The target is an IS110 family transposase from Burkholderiales.

Target sequence: MKRTAELPVIGMDIAKNVFHVHIVEADTGEEKRLKLKRSQVTQFFANRQPAVVAMEACGGAHYWGRALQAHGHQVKLLPPKQVKPFVIRDKTDARDAQAIWVAAQQPHIRDVPVKSEQQQACLA

Starting binder: MRERLIRRWIRKLIRYLRLRAKGATGPEFDRAYREQKEAEVALYRHLVAEGYITESEFERAMRKLQ

Backbone model:
């Protein structure tokens, strides 16, 4: 009937200096919004239980996708056009992480496979 | 309207997730599950009506949401 053991979903907005993270914790149901410096991202996810980490499929998402997979996380790369309908106006940069978190849970969206370094180099 | 439906779905989903985190079962838990799914369907009906998603995408979503 219903499953109760699912990985938590994390939405991460990749920016140049500060990454925004949107989480609802599996053990409490608490909604959290975090800012991480680029240098803190790997350690943050290395210290967490496995999650589904969603990002827009642009910029450096493939690099981060590989890094997060190496630390045991599942990664969903979402086409930016599929995230856009879930953005709420008049919010800070944290809104994009929330929109990614929402979009990651939508059944109609097909995620983009994380590319290997070789695949990304050939297409770039 | 789109933003209001998104906020509603988020609220219903978080309520459901909090109950699940506490190990809840029974009618209150089942209602929370149904309400978050109903809010998701309402959002999808609005998205397709306003052209944010295609009819094909809507149909795929409805098959999974039942």
């Amino acid at each position: 009937m219903k499953r109760t053991a699912e990985l938590p979903v994390i939405g991460m907005d990749i920016a140049k200096n500060v990454f925004h993270v949107h989480i609802v914790e599996a053990d409490t149901g608490e909604e959290k919004r975090l800012k991480l410096k680029r240098s803190q991202v790997t350690q943050f996810f290395a210290n967490r239980q496995p999650a589904v980490v969603a990002m827009e499929a642009c910029g450096g998402a493939h690099y981060w996708g590989r890094a997060l997979q190496a630390h045991g996380h599942q990664v969903k790369l979402l086409p930016p056009k599929q995230v856009k309908p879930f953005v709420i106006r008049d919010k800070t940069d944290a809104r994009d992480a929330q929109a990614i978190w929402v979009a990651a849970q939508q059944p109609h969206i097909r995620d983009v496979p994380v590319k290997s370094e070789q695949q990304q180099a050939c297409l770039a | 309207m789109r933003e209001r439906l998104i906020r509603r779905w988020i609220r219903k989903l978080i309520r459901y997730l909090r109950l699940r985190a506490k190990g809840a079962t029974g009618p209150e838990f089942d209602r929370a599950y149904r309400e978050q799914k109903e809010a998701e369907v309402a959002l999808y009906r609005h998205l397709v009506a306003e052209g944010y998603i295609t009819e094909s995408e809507f149909e795929r979503a409805m098959r999974k949401l039942q």

Everything said here about binding comes from computed structures, not from measurements.

## Mutant 1

What happens when the binder takes the substitutions R18K and E57S? By the model, it is less likely to bind than the starting design, which remains the baseline. In helix 1, lysine lies against target G29 just as arginine does. In helix 3, serine gives up glutamate's hydrogen bond to target Q82, probably because it is too short, though either change could be responsible.

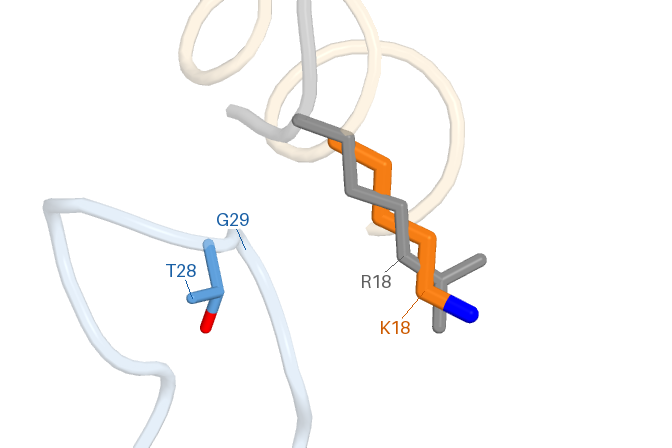
R18K near target T28 and G29, with the old side chain gray, the new one orange and the target's residues blue. Throughout, dashed lines are the polar contacts of just the one model drawn; the description keeps to bonds found in a majority of the models.

## Mutant 2

How do R60Q and K64D fare in helix 3? Binding becomes less likely in the model, and neither is kept. The original residues hydrogen-bond to the backbone of target H108 and P107, respectively, whereas their replacements only rest there. Aspartate cannot donate such a bond, and removing the positive charge near target R110 apparently does not compensate.

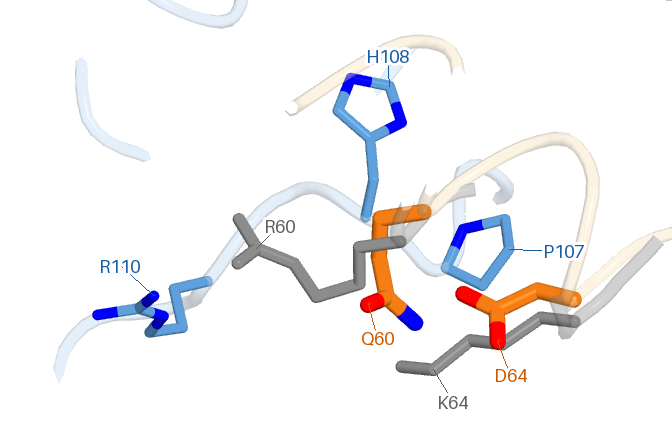
R60Q and K64D beside target P107, H108 and R110.

## Mutant 3

What do I10A and R18M do to helix 1? The predicted chance of binding hardly moves, so the baseline stands. Alanine abandons most of isoleucine's packing against target Q98, W101 and V102. Methionine adds contact with target T28, however, and binder I6 and W9 pick up target V102 and W101, perhaps offsetting the loss.

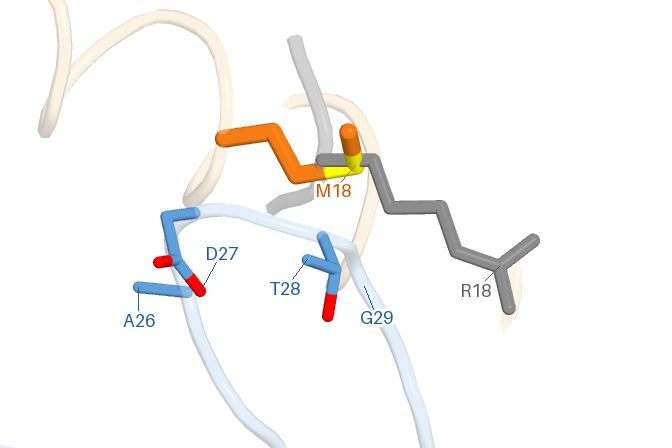
R18M with target A26 through G29.

## Mutant 4

Now consider W9F and L47F: what follows? The model finds this mutant more likely to bind, and it becomes the baseline. The smaller ring at 9 keeps target V102 and trades Q105 for Q106. In helix 2, F47 covers target P85 as well as F86. Better nonpolar fit is a plausible cause, but the substitutions cannot be judged separately. Binder E57 also loses its bond to target Q82.

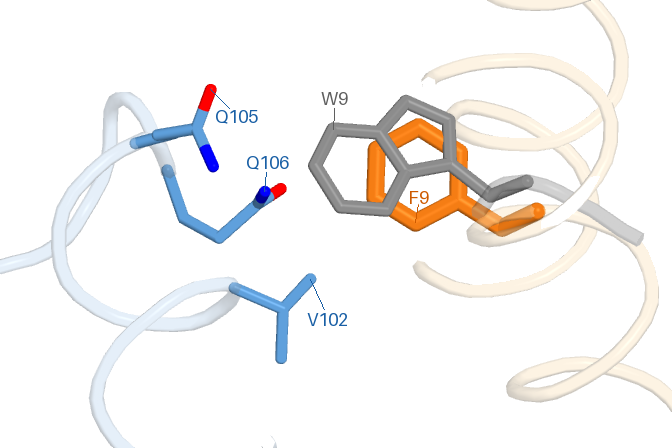
W9F beside target V102, Q105 and Q106.

## Mutant 5

What comes of introducing prolines through E3P and E57P? Binding is about as likely as before, by the model, and neither is adopted. P3 loses glutamate's hydrogen bond to the backbone of target R89, but also removes a negative charge near target D90, so the effects may cancel. Binder E57 has little contact left to lose in this baseline.

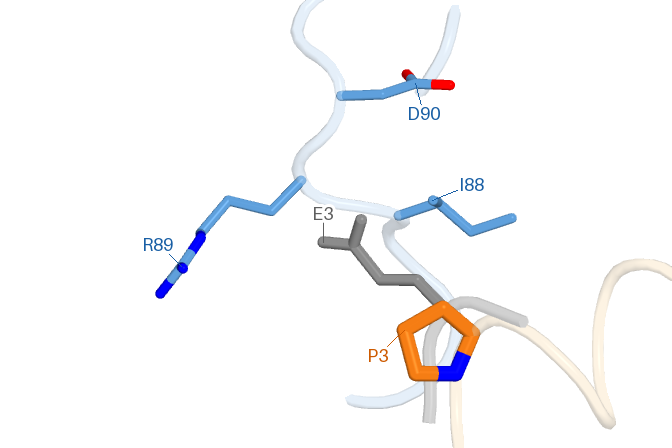
E3P near target I88, R89 and D90.

## Mutant 6

How does the binder respond to E3D and E40N? It is predicted to be more likely to bind, and both are carried forward. The shorter aspartate retains target I88 and the backbone bond to R89 without the close approach to D90. In helix 2, asparagine hydrogen-bonds to target Q106, which glutamate only grazes. Reduced repulsion, the new bond or both may help.

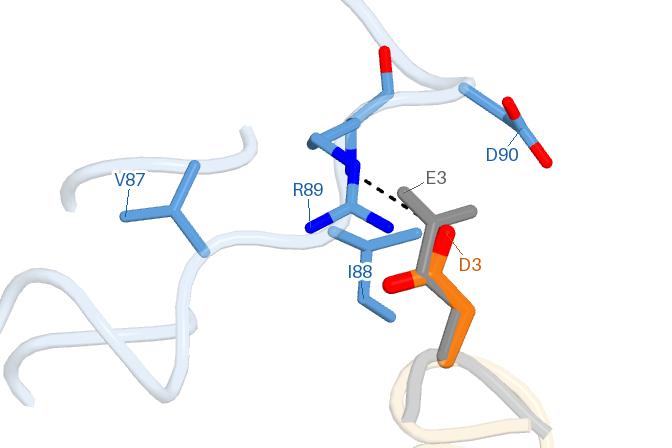
E3D against target V87 through D90.

## Mutant 7

What is the effect of F9L with A21L? The model rates the pair less likely to bind, leaving the baseline in place. L9 only brushes target V102, where phenylalanine sits snugly. The bulkier L21 meets target E6 and A26 instead of D27 and T28. Binder I10 and L17 lose target W101 and V24, suggesting that helix 1 settles differently.

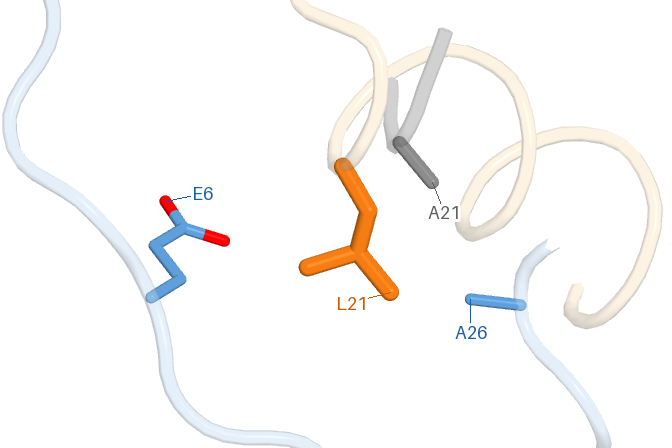
A21L near target E6 and A26, with the old binder laid onto the new pose.

## Mutant 8

What if R2L and R7Y replace arginines early in helix 1? This mutant is far less likely to bind, by the model, and is dropped. Leucine still touches target P85 but cannot reproduce arginine's hydrogen bonds to the backbone of P85 and V87. Tyrosine turns a salt bridge with target D90 into a hydrogen bond. Binder D3, L43 and F47 also lose contacts with this stretch, so its whole hold appears to loosen.

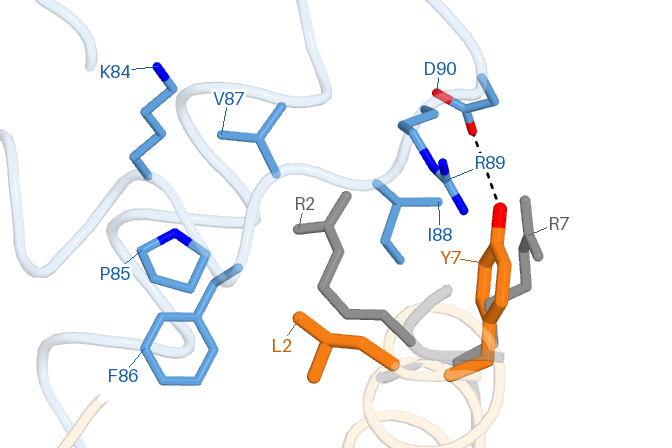
R2L and R7Y along target K84 through D90.

## Mutant 9

Where do Y44L and F47L lead? They give a new baseline that the model considers more likely to bind. Surprisingly, L44 surrenders tyrosine's hydrogen bonds to target Q106 and H108 and most of its packing. The restored L47 still covers target P85 and F86. Binder F9 and L13 gain target Q105, and binder A61 gains target H108, so smaller side chains may let the surrounding helices seat better.

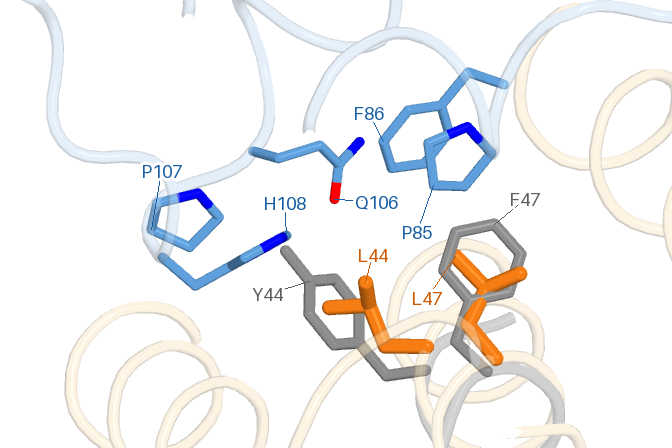
Y44L and F47L with target P85, F86, Q106, P107 and H108.

## Mutant 10

How do L13V and A61F compare with this baseline? The model sees about the same likelihood of binding, and neither is retained. Valine keeps target W101 but loses Q105. In helix 3, F61 adds target P107 to alanine's contact with H108, while binder L65 loses P107. Packing seems to be redistributed rather than increased.

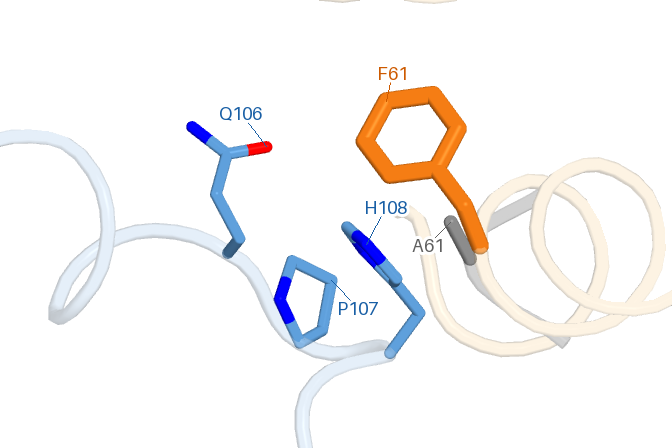
A61F beside target Q106, P107 and H108.

## Mutant 11

What do D3E and V48I change? Predicted binding is essentially unaffected, so the baseline stays. Glutamate preserves the contact with target I88 and the backbone bond to R89, though not the salt bridge aspartate now makes with R89. That bridge therefore looks dispensable. Position 48, in helix 2, has no lasting target contact with either side chain.

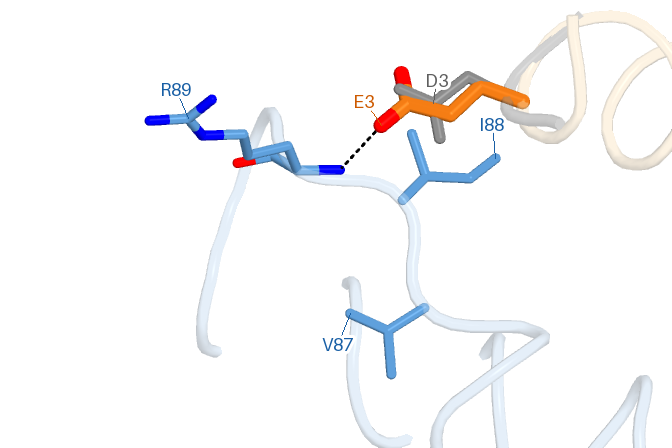
D3E with target V87, I88 and R89.

## Mutant 12

What about D3L together with A61K? Binding is less likely by the model, and both are discarded. Leucine keeps target I88 but loses all polar contact with R89. K61 bonds to the backbone of target P107, while binder E57 and R60 lose their bonds to target Q82 and H108. Since proline at 3 is tolerated in mutant 5, the missing R89 bond is probably not the whole explanation.

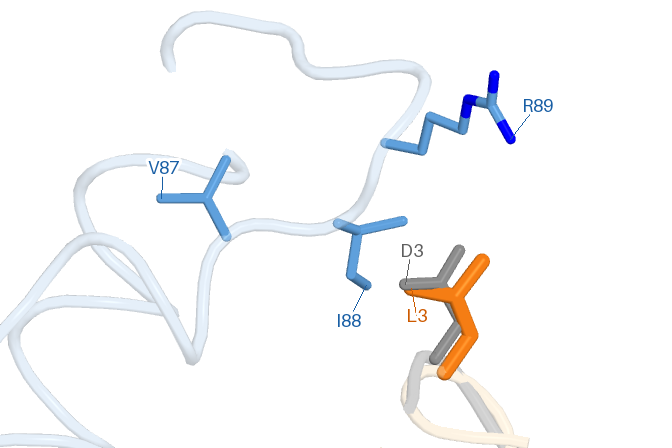
D3L facing target V87, I88 and R89.

## Mutant 13

How do Y52E and I53W play out in the binder's loop? The modelled chance of binding falls, and the baseline holds. Glutamate still meets target P85, but puts a charge where an aromatic ring suits the nonpolar proline. Tryptophan merely skims target F86, as isoleucine does H108. Binder D3, E57 and R60 lose hydrogen bonds, hinting at a wider disturbance.

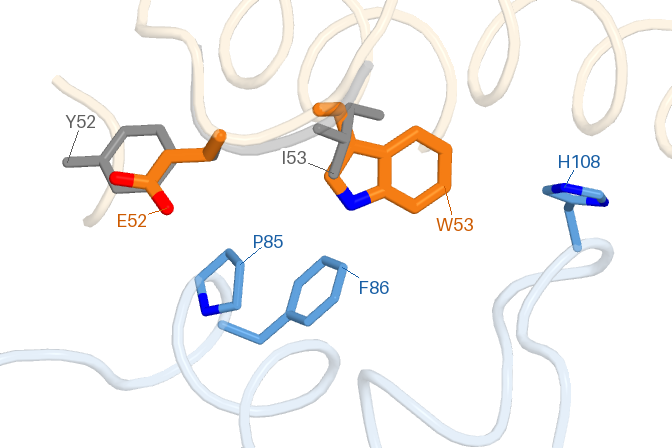
Y52E and I53W near target P85, F86 and H108.

## Mutant 14

What results from pairing D3E with F9Y? The mutant is predicted to be about as likely to bind, and is not adopted. E3 again keeps the backbone bond to target R89. Y9 loses target Q105 but stays against V102, consistent with an aromatic ring serving well here.

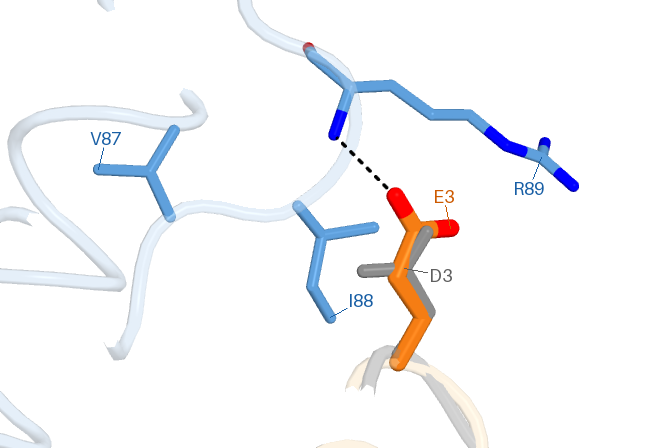
D3E alongside target V87, I88 and R89.

## Mutant 15

And if D3E accompanies L13A? Again the model finds no real difference, and the baseline is unchanged. E3 behaves as before. Alanine loses leucine's contact with target Q105 and scarcely reaches W101, which suggests that packing from position 13 contributes little.

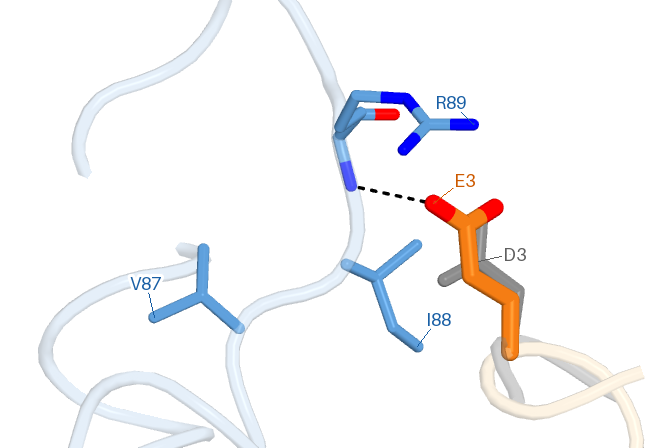
D3E next to target V87, I88 and R89.

## Mutant 16

What do R7V and R60L bring? The computed likelihood of binding stays level, and neither is kept. Valine retains little contact with target I88, and leucine rests on target H108 without arginine's backbone bond. Relief of repulsion near target R95 and R110 may balance these losses. This tolerance points toward R2L in mutant 8 and K64D in mutant 2 as the costlier substitutions, without proving it.

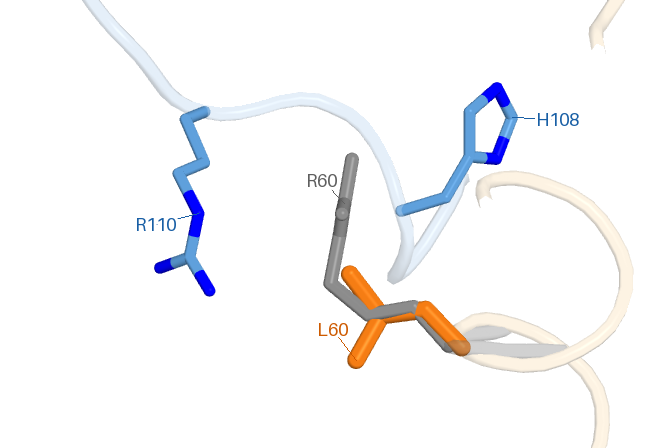
R60L beside target H108 and R110.

## Mutant 17

How does L13F with R20A turn out? By the model, it is about as likely to bind as the baseline, which is retained. Phenylalanine meets target W101 and Q105 just as leucine does. Alanine loses the salt bridge to target E6, perhaps offset by a new bond from binder R18 to the backbone of target T28.

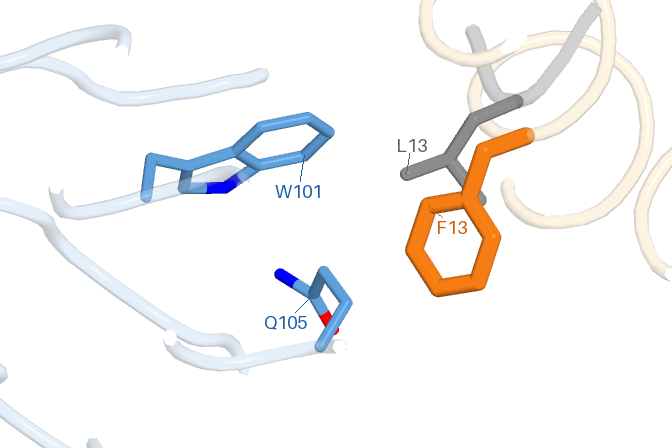
L13F against target W101 and Q105.

## What the target wants

The best design overall is mutant 9, carrying E3D, W9F, E40N and Y44L. The model finds it far more likely to bind than the start, with a confidently predicted interface.

Final binder: MRDRLIRRFIRKLIRYLRLRAKGATGPEFDRAYREQKEANVALLRHLVAEGYITESEFERAMRKLQ

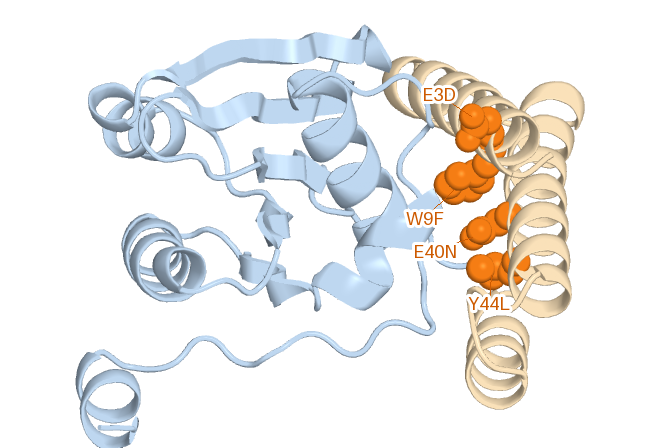
The final complex, with the target pale blue, the binder pale orange and side chains that differ from the start as orange spheres.

The predictions favor a firm hold on the target's P85 to R89 stretch. Binder R2 donates hydrogen bonds to its backbone, aspartate or glutamate suits position 3, and binder I6, L43, L47 and Y52 cover its nonpolar side chains. Further along helix 1, they favor an aromatic ring at 9 against target V102, with phenylalanine preferred tentatively over tryptophan, and a small residue at 21. Around target Q106 to H108, the favored combination is asparagine at 40, leucine at 44 and lysine at 64.

Positions 7, 10, 13, 20 and 60 appear more forgiving. The changes to avoid, by the model, are chiefly losing R2, then shortening K64 to an acid, placing leucine at 9 and 21, and adding charge and bulk at 52 and 53. Because every substitution comes paired with another, each single-position preference remains an inference.